# Fitting a minibinder to the helices of ArsR

The binder covers a largely hydrophobic surface on the regulatory protein ArsR, formed by helices near both ends of the target chain and a short loop. The 85-residue minibinder lays two helices of its own across this patch. All structures and binding effects here are computed, and none is measured.

Target sequence: MEQVNAILALAALAQSTRLETFRLLVRHEPDGLPAGDIARALAVPHNTMSTHLNILARAGLVSSERRSRLIVYRADVSRLRDLTLFLVQDCCGGNADLCAPLVEALNPCRSSEKVAP

Starting binder: SNDAVDVIGQLVALILSPNADVEIRAEPIRRLSPDVVEYRVRIRVRRNGRERSVVRDIPVRQSDEGPLPLAKAMVRLVFAELRAS

Here is the predicted structure of the unmutated complex.
């Protein structure tokens, strides 16, 4: 992930309603939620929610798809993973052992996280 | 405290611990220079039924990178605490 895109993603999440929206959508993976349901869950007017969803979508943090008569929003987990790797790369310099637990926790689509001691 | 700073802390905590084992709060405490602000960062880590709380005062350069310098500083602090335990 390039720095410009990391700044964009962080700026998009650096607002309480947008962060809560993203967290709600992560909890609702893989189904996602329609904008109206998000607005109701967060007690936010529908027009305000649409603005927040557009900001999150432009940052690549959410996507939408048509399901029957509804537009459903989902968190983009791979974008979150990329942002996480960008943030930790400087901390993990040449020390992969420090990053290994975080990388395992952030790979939901690989062999899964079910490898437990 | 500053809403944007608290939101950055919650974001870093979510990224580093989806299971809410980490809590981070931060507040600005003084300006060290025209482009450096010192933040007090409080980190709470829960692991294996144990809880650790740490407070660190860190200088953060303000720039056109938005929240990125503060987010990276918080990540470094959490890694230091996980490494120490």
């Amino acid at each position: 992930m390039e720095q410009v895109n990391a700044i964009l993603a962080l700026a998009a999440l650096a607002q309480s309603t947008r962060l809560e929206t993203f967290r709600l959508l992560v909890r609702h993976e893989p189904d996602g939620l329609p904008a109206g349901d998000i607005a109701r869950a967060l007690a936010v007017p529908h027009n305000t929610m649409s603005t927040h969803l557009n900001i999150l979508a432009r940052a690549g943090l959410v996507s939408s798809e048509r399901r029957s008569r509804l537009i459903v929003y989902r968190a983009d987990v791979s974008r979150l993973r990329d942002l996480t790797l960008f943030l930790v790369q400087d901390c993990c310099g040449g020390n992969a052992d420090l990053c290994a637990p975080l990388v395992e926790a952030l790979n939901p689509c690989r062999s899964s996280e079910k490898v437990a001691p | 405290s500053n809403d944007a700073v608290d939101v950055i802390g919650q974001l870093v905590a979510l990224i580093l611990s989806p299971n809410a084992d980490v809590e981070i709060r931060a507040e600005p405490i003084r300006r060290l220079s025209p482009d450096v602000v010192e933040y007090r960062v409080r980190i709470r880590v829960r692991r294996n039924g144990r809880e650790r709380s740490v407070v660190r005062d860190i200088p953060v350069r303000q720039s056109d990178e938005g929240p990125l310098p503060l987010a990276k500083a918080m990540v470094r602090l959490v890694f230091a605490e996980l490494r120490a335990s």

Each round mutates the parent, meaning the best binder so far, and its mutations carry forward only if the variant outranks that parent.

## The two binder helices and the loop before the second

Round 1 combines I15S, E65T and P67I, and predicted affinity decreases. In the parent, binder Ile15 rests on target Leu80 and Thr84, binder Glu65 hydrogen-bonds to target Gln3, and binder Pro67 meets target Leu10. The variant cannot be placed reliably, so lost hydrophobic contact is only a plausible explanation.

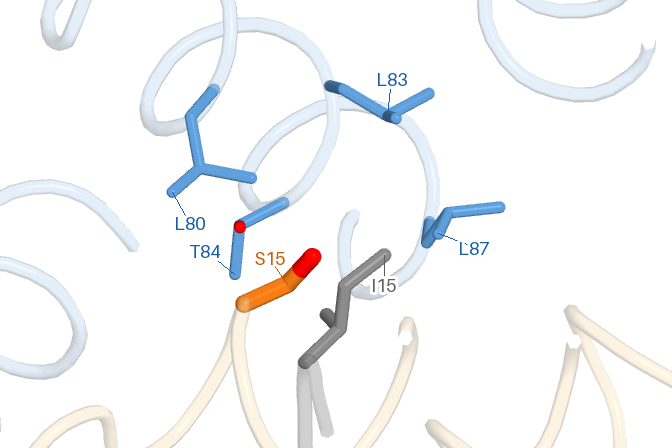
I15S near target Leu80 and Thr84, with the old side chain gray, the new one orange and target residues blue. Each close-up shows one of several predicted models, with close polar atoms joined by dashes; the text goes by what most predictions agree on, which may be fewer bonds.

In round 2, L14V, L68G and V75M are computed to be unfavorable. The parent's Leu68 spans target Gln3, Ile7, Leu10 and Phe86, which glycine has no side chain to cover. That is a reasonable suspect, though no dependable complex emerges and the other mutations may contribute.

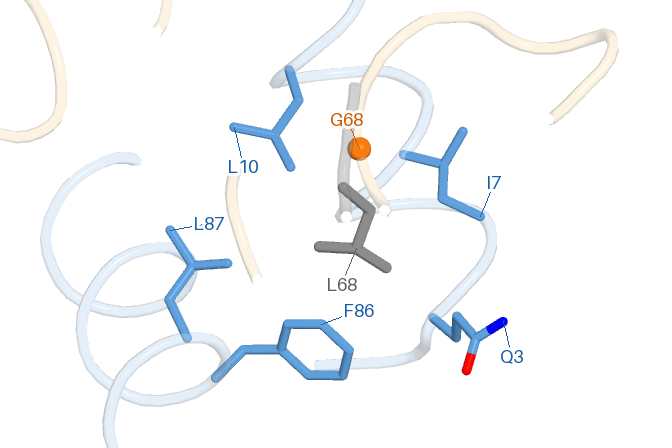
L68G beside target Gln3, Ile7, Leu10 and Phe86.

Round 3 pairs N19I with F79I, and predicted affinity increases greatly. Binder Asn19 has no lasting contact, whereas isoleucine there reaches target Leu102, and binder Pro18 picks up target Leu106. Binder Ile79 keeps target Cys91 and Leu102 but gives up Val88 and Leu98. Extending the first helix's hydrophobic face may explain the gain, although neither mutation is tested alone. Both enter the new parent.

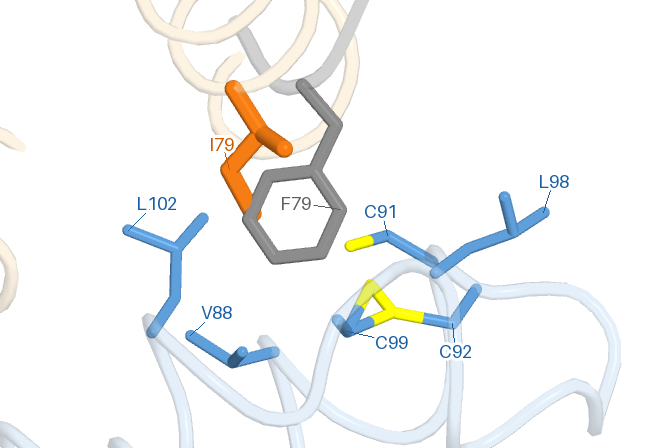
F79I among target Val88, Cys91, Leu98 and Leu102.

V7H and K72E, in round 4, are expected to hurt badly. Binder His7 hydrogen-bonds to the backbone of target Ser16 but loses valine's contact with target Leu19. Binder Glu72 forfeits the salt bridge to target Asp90, and like charges may repel there.

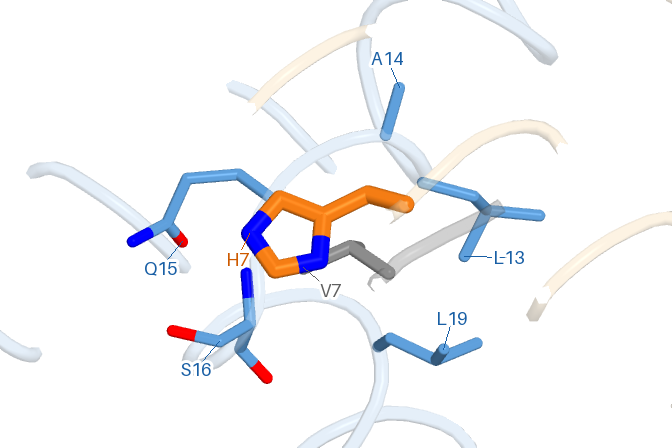
V7H beside target Ala14, Gln15, Ser16 and Leu19.

With I15R, E65D and R83A, the round 5 variant is much less likely to bind, by the model. The parent's Ile15 sits against target Leu83, Thr84 and Leu87, probably a poor home for a charge. Alanine also removes the arginine that hydrogen-bonds to the backbone of target Leu98. The variant's own placement is uncertain.

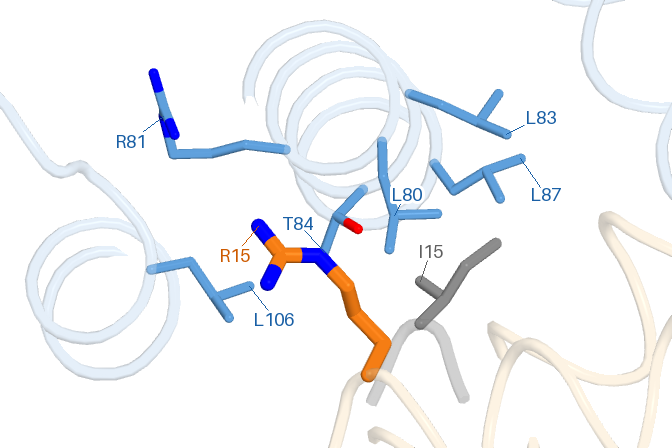
I15R near target Leu83, Thr84 and Leu87, with the variant laid onto the parent's pose.

Round 6 brings L11Y and K72H, and predicted affinity falls sharply. Binder Tyr11 keeps target Leu10 and Leu13 and adds Leu19, Leu80 and Leu83, but touching more residues need not mean fitting better. Burying its hydroxyl among leucines could be costly. Meanwhile, binder His72 trades the salt bridge for contact with target Phe86 and Leu87.

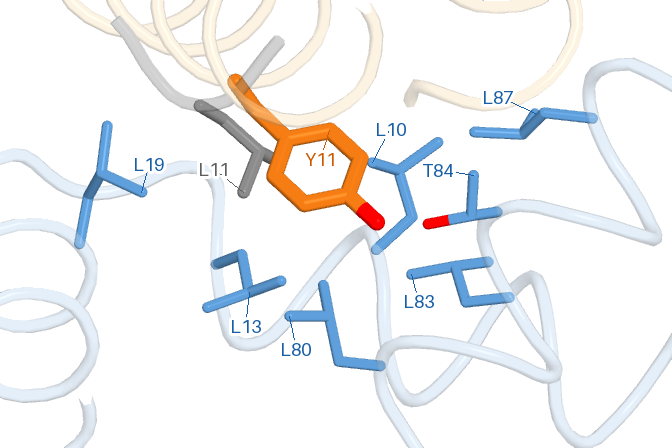
L11Y among target Leu10, Leu13, Leu19, Leu80 and Leu83.

## The interface rim and the target's short loop

Round 7's Q10G, L16V and R83N are computed to be strongly unfavorable. The backbone of binder Gly10 hydrogen-bonds to target Arg23, and binder Asn83 to target Asn95. However, binder Leu11, Ile15 and Ile79 lose target Leu10, Leu83 and Cys91, respectively. Glycine tends to destabilize helices, which might loosen this packing.

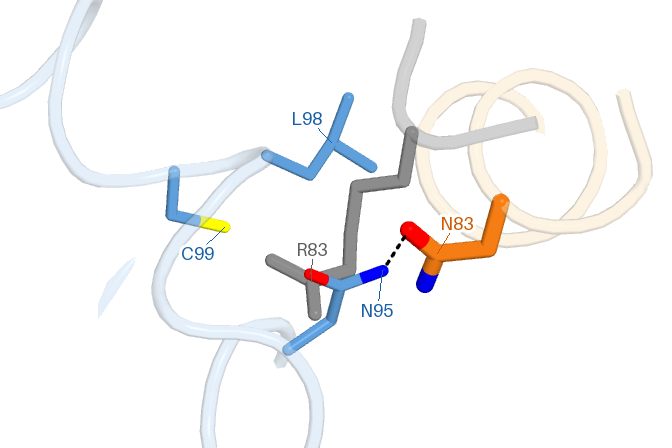
R83N beside target Asn95, Leu98 and Cys99.

For V7Q, Q10W and R76M in round 8, predicted affinity decreases. All three positions keep their partners, and even the bulky binder Trp10 only grazes target Leu19 and Arg23. Some packing shifts elsewhere, but the contacts offer no clear explanation.

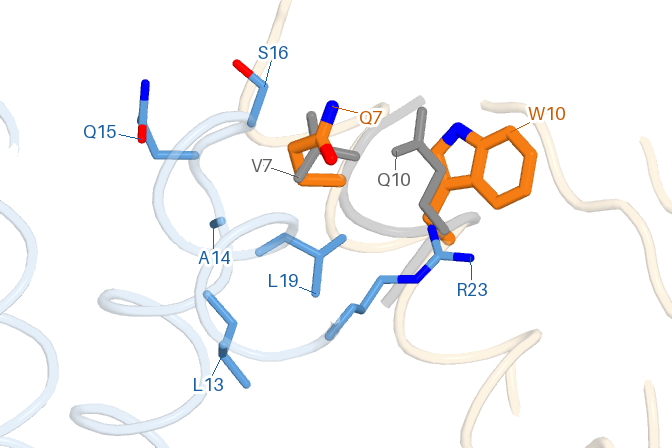
V7Q and Q10W near target Ala14, Ser16, Leu19 and Arg23.

Round 9 introduces V7F, V75F and I79Y, which together are expected to hurt severely. The parent's Val7 lies against the target's short loop, and its Val75 against target Leu87 and Val88. Aromatic rings may crowd these sites, but there is no trustworthy pose to confirm it.

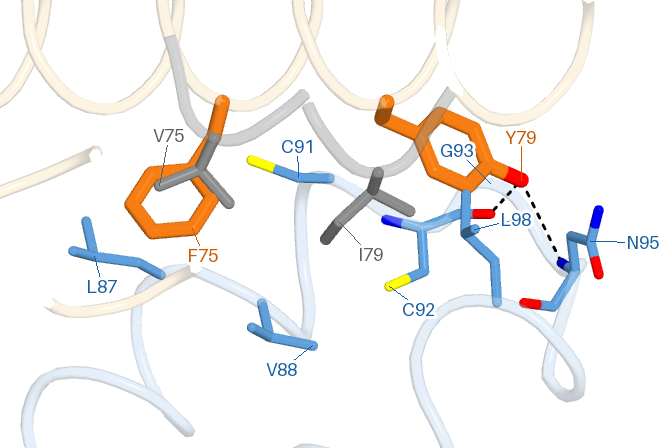
I79Y and V75F near target Leu87, Val88, Cys91 and Leu98.

In round 10, V7L, I15H and K72R make binding far less likely, by the model. Again the binder has no convincing placement. Two mutations preserve chemical class while adding bulk, and histidine brings a polar ring to a position facing target leucines. Any of them could be responsible.

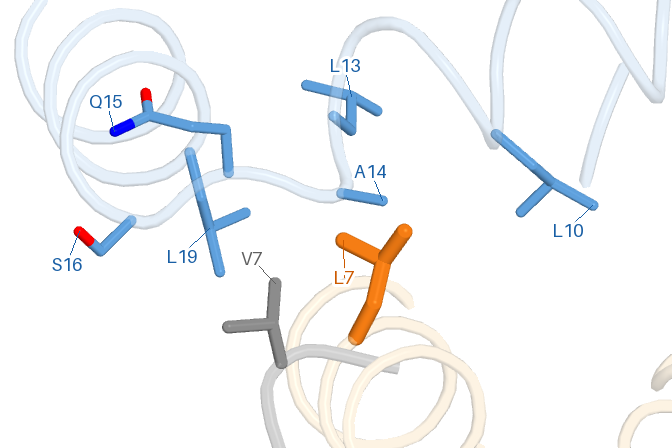
V7L beside target Ala14, Gln15, Ser16 and Leu19.

## Around target Phe22 and Leu80

Round 11 applies A4P, L14W and I79F, and predicted affinity increases. Where binder Leu14 meets only target Arg23, tryptophan also covers target Phe22, Val26 and Leu80. The restored binder Phe79 contacts target Val88, Cys91, Cys92, Leu98 and Cys99, while binder Pro4 merely brushes target Ala14. Both rings plausibly help by covering more nonpolar surface, and binder Asn2 gains a hydrogen bond to target Ser16. All three mutations carry forward.

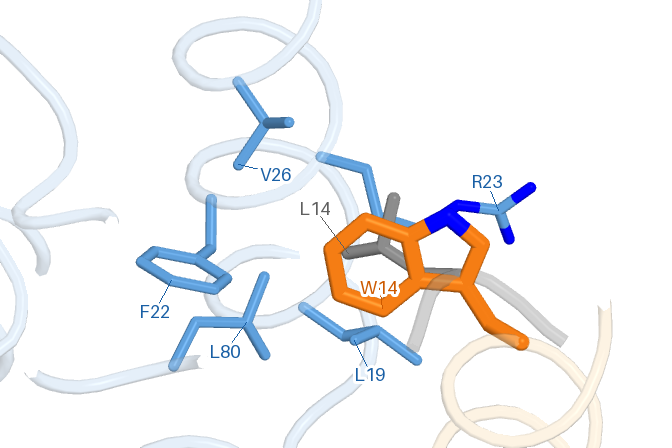
L14W beside target Phe22, Arg23, Val26 and Leu80.

N2H, W14M and R47I in round 12 are computed to be unfavorable. Binder Met14 holds target Phe22 and Arg23 and adds Leu19, but no longer reaches Val26 or Leu80. Binder His2 loses the hydrogen bond to target Ser16. Either loss could matter, whereas binder position 47 hardly engages the target in either form.

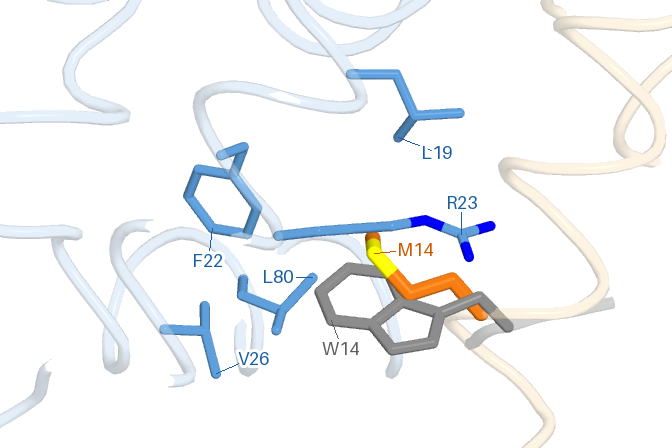
W14M near target Leu19, Phe22, Arg23 and Val26.

Round 13 tests I15M, L16S and R76I, and predicted affinity drops. Binder Met15 contacts target Leu80, Leu83 and Leu87, and binder Ile76 settles against target Cys91. Near the new serine, however, binder Pro18 loses target Leu102 and binder Ile19 loses target Pro101. Other contacts form, so the cause remains unclear.

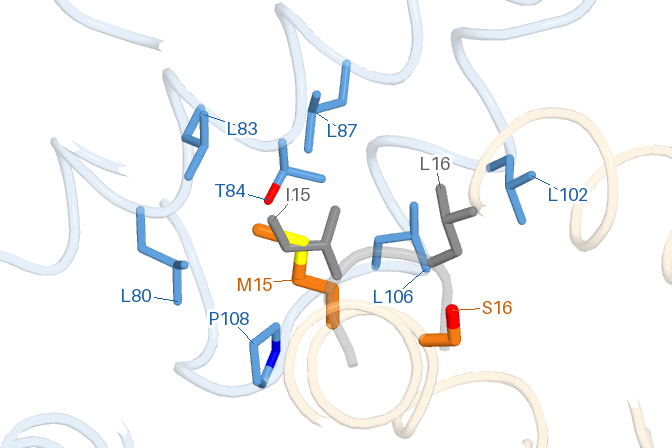
I15M and L16S near target Leu80, Leu87, Leu102 and Leu106.

In round 14, I15L, R47E and K72Y leave predicted affinity about the same, so the parent stays. Binder Leu15 shifts from target Leu80 and Thr84 to Leu83. Binder Tyr72 gives up the salt bridge and lies against target Phe86 and Leu87, suggesting that the charge pair is replaceable in this setting.

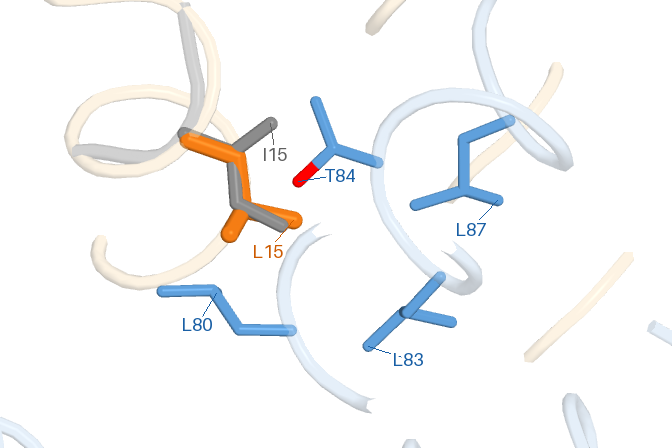
I15L among target Leu80, Leu83, Thr84 and Leu87.

Round 15's I15V and R83K are computed to be roughly neutral and are not kept. The smaller binder Val15 retains target Thr84 but loses Leu80. Binder position 83 only skims the target with either basic residue, which may explain its tolerance of the swap.

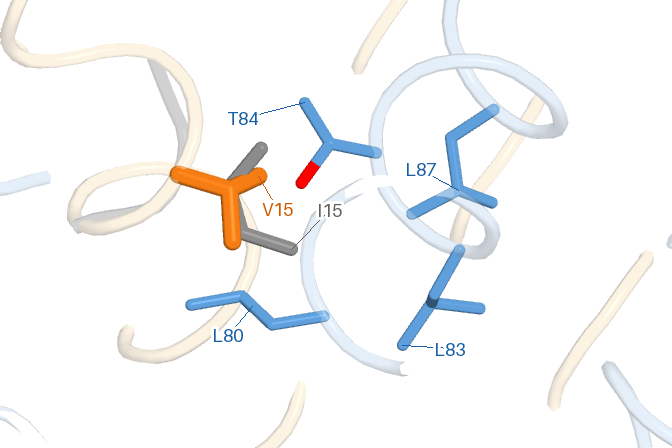
I15V beside target Leu80 and Thr84.

With W14Y, I15M and E65N, round 16 shows little change in predicted affinity, and the parent stands. Binder Tyr14 keeps tryptophan's partners except target Val26, binder Met15 adds target Leu83 and Leu87, and binder Asn65 still meets target Ile7. Another aromatic ring thus seems acceptable at binder position 14, at least alongside these changes.

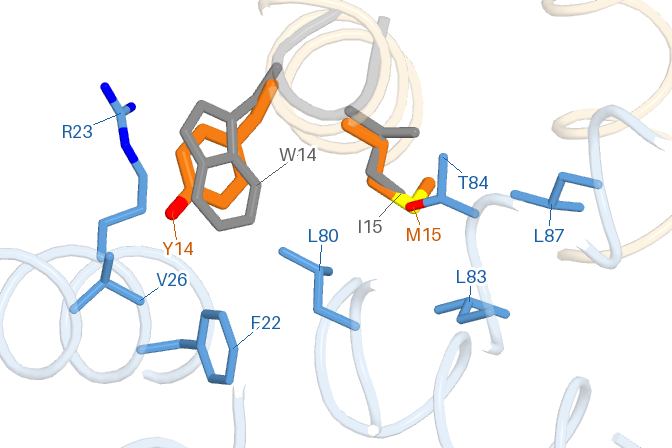
W14Y and I15M near target Phe22, Arg23, Leu80 and Thr84.

## Along the target's first helix

Round 17 combines I8F, L68A and R83L, which are expected to hurt. Binder Phe8 keeps target Leu10 and Ala14, and binder Leu83 gains target Asn95 and Leu98. Binder Ala68 retains only target Phe86, losing Gln3, Ile7 and Leu10. As with glycine earlier, shortening this side chain is a likely cost, though it is never isolated.

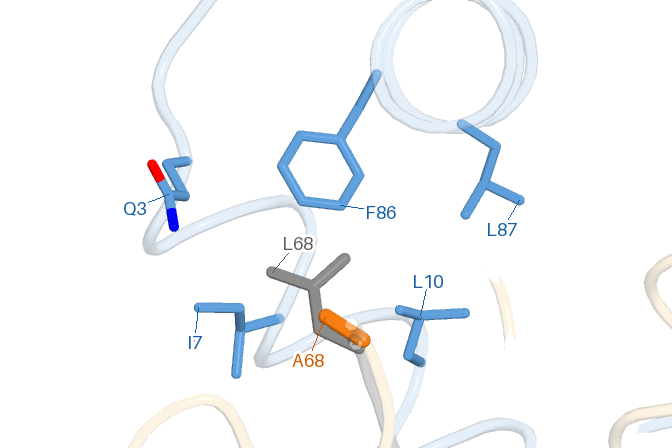
L68A beside target Gln3, Ile7, Leu10 and Phe86.

## The whole interface

The best design is the round 11 variant, with predicted affinity far above the start. It carries A4P, L14W and N19I, with binder position 79 back at phenylalanine.

Final binder: SNDPVDVIGQLVAWILSPIADVEIRAEPIRRLSPDVVEYRVRIRVRRNGRERSVVRDIPVRQSDEGPLPLAKAMVRLVFAELRAS

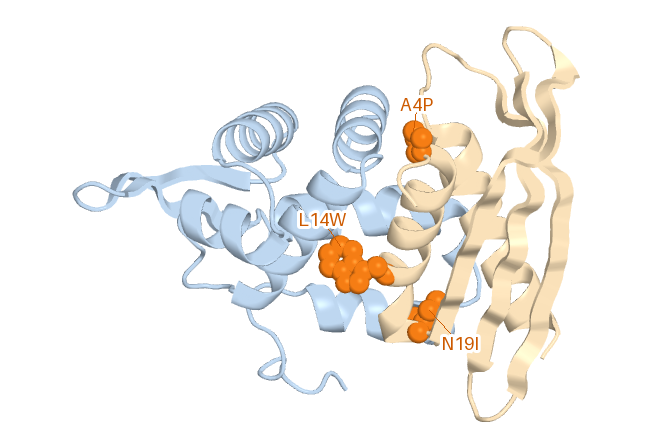
The final complex, with the target pale blue, the binder pale orange and side chains that differ from the start as orange spheres.

The predictions favor a broad hydrophobic face across both binder helices. On the first, that means compact Val7 at the target's loop, Leu11 against target Leu13 and Leu19, and tryptophan or perhaps tyrosine at position 14. Binder position 15 accepts several nonpolar side chains, and binder Ile19 extends the face to target Pro101 and Leu102.

On the binder's second helix, they favor Leu68 bridging the target's first helix and Phe86, binder Val75 against target Leu87 and Val88, and a hydrophobic residue at 79, phenylalanine in the best design. Binder Lys72 pairs with target Asp90, although tyrosine appears tolerable in its place.

Because the mutations come in groups, what to avoid is an inference. In the binder, the predictions argue against polar or charged residues at 15, truncation at 68, glycine within the helices, an acid at 72, and extra bulk at 7, 11 or 75.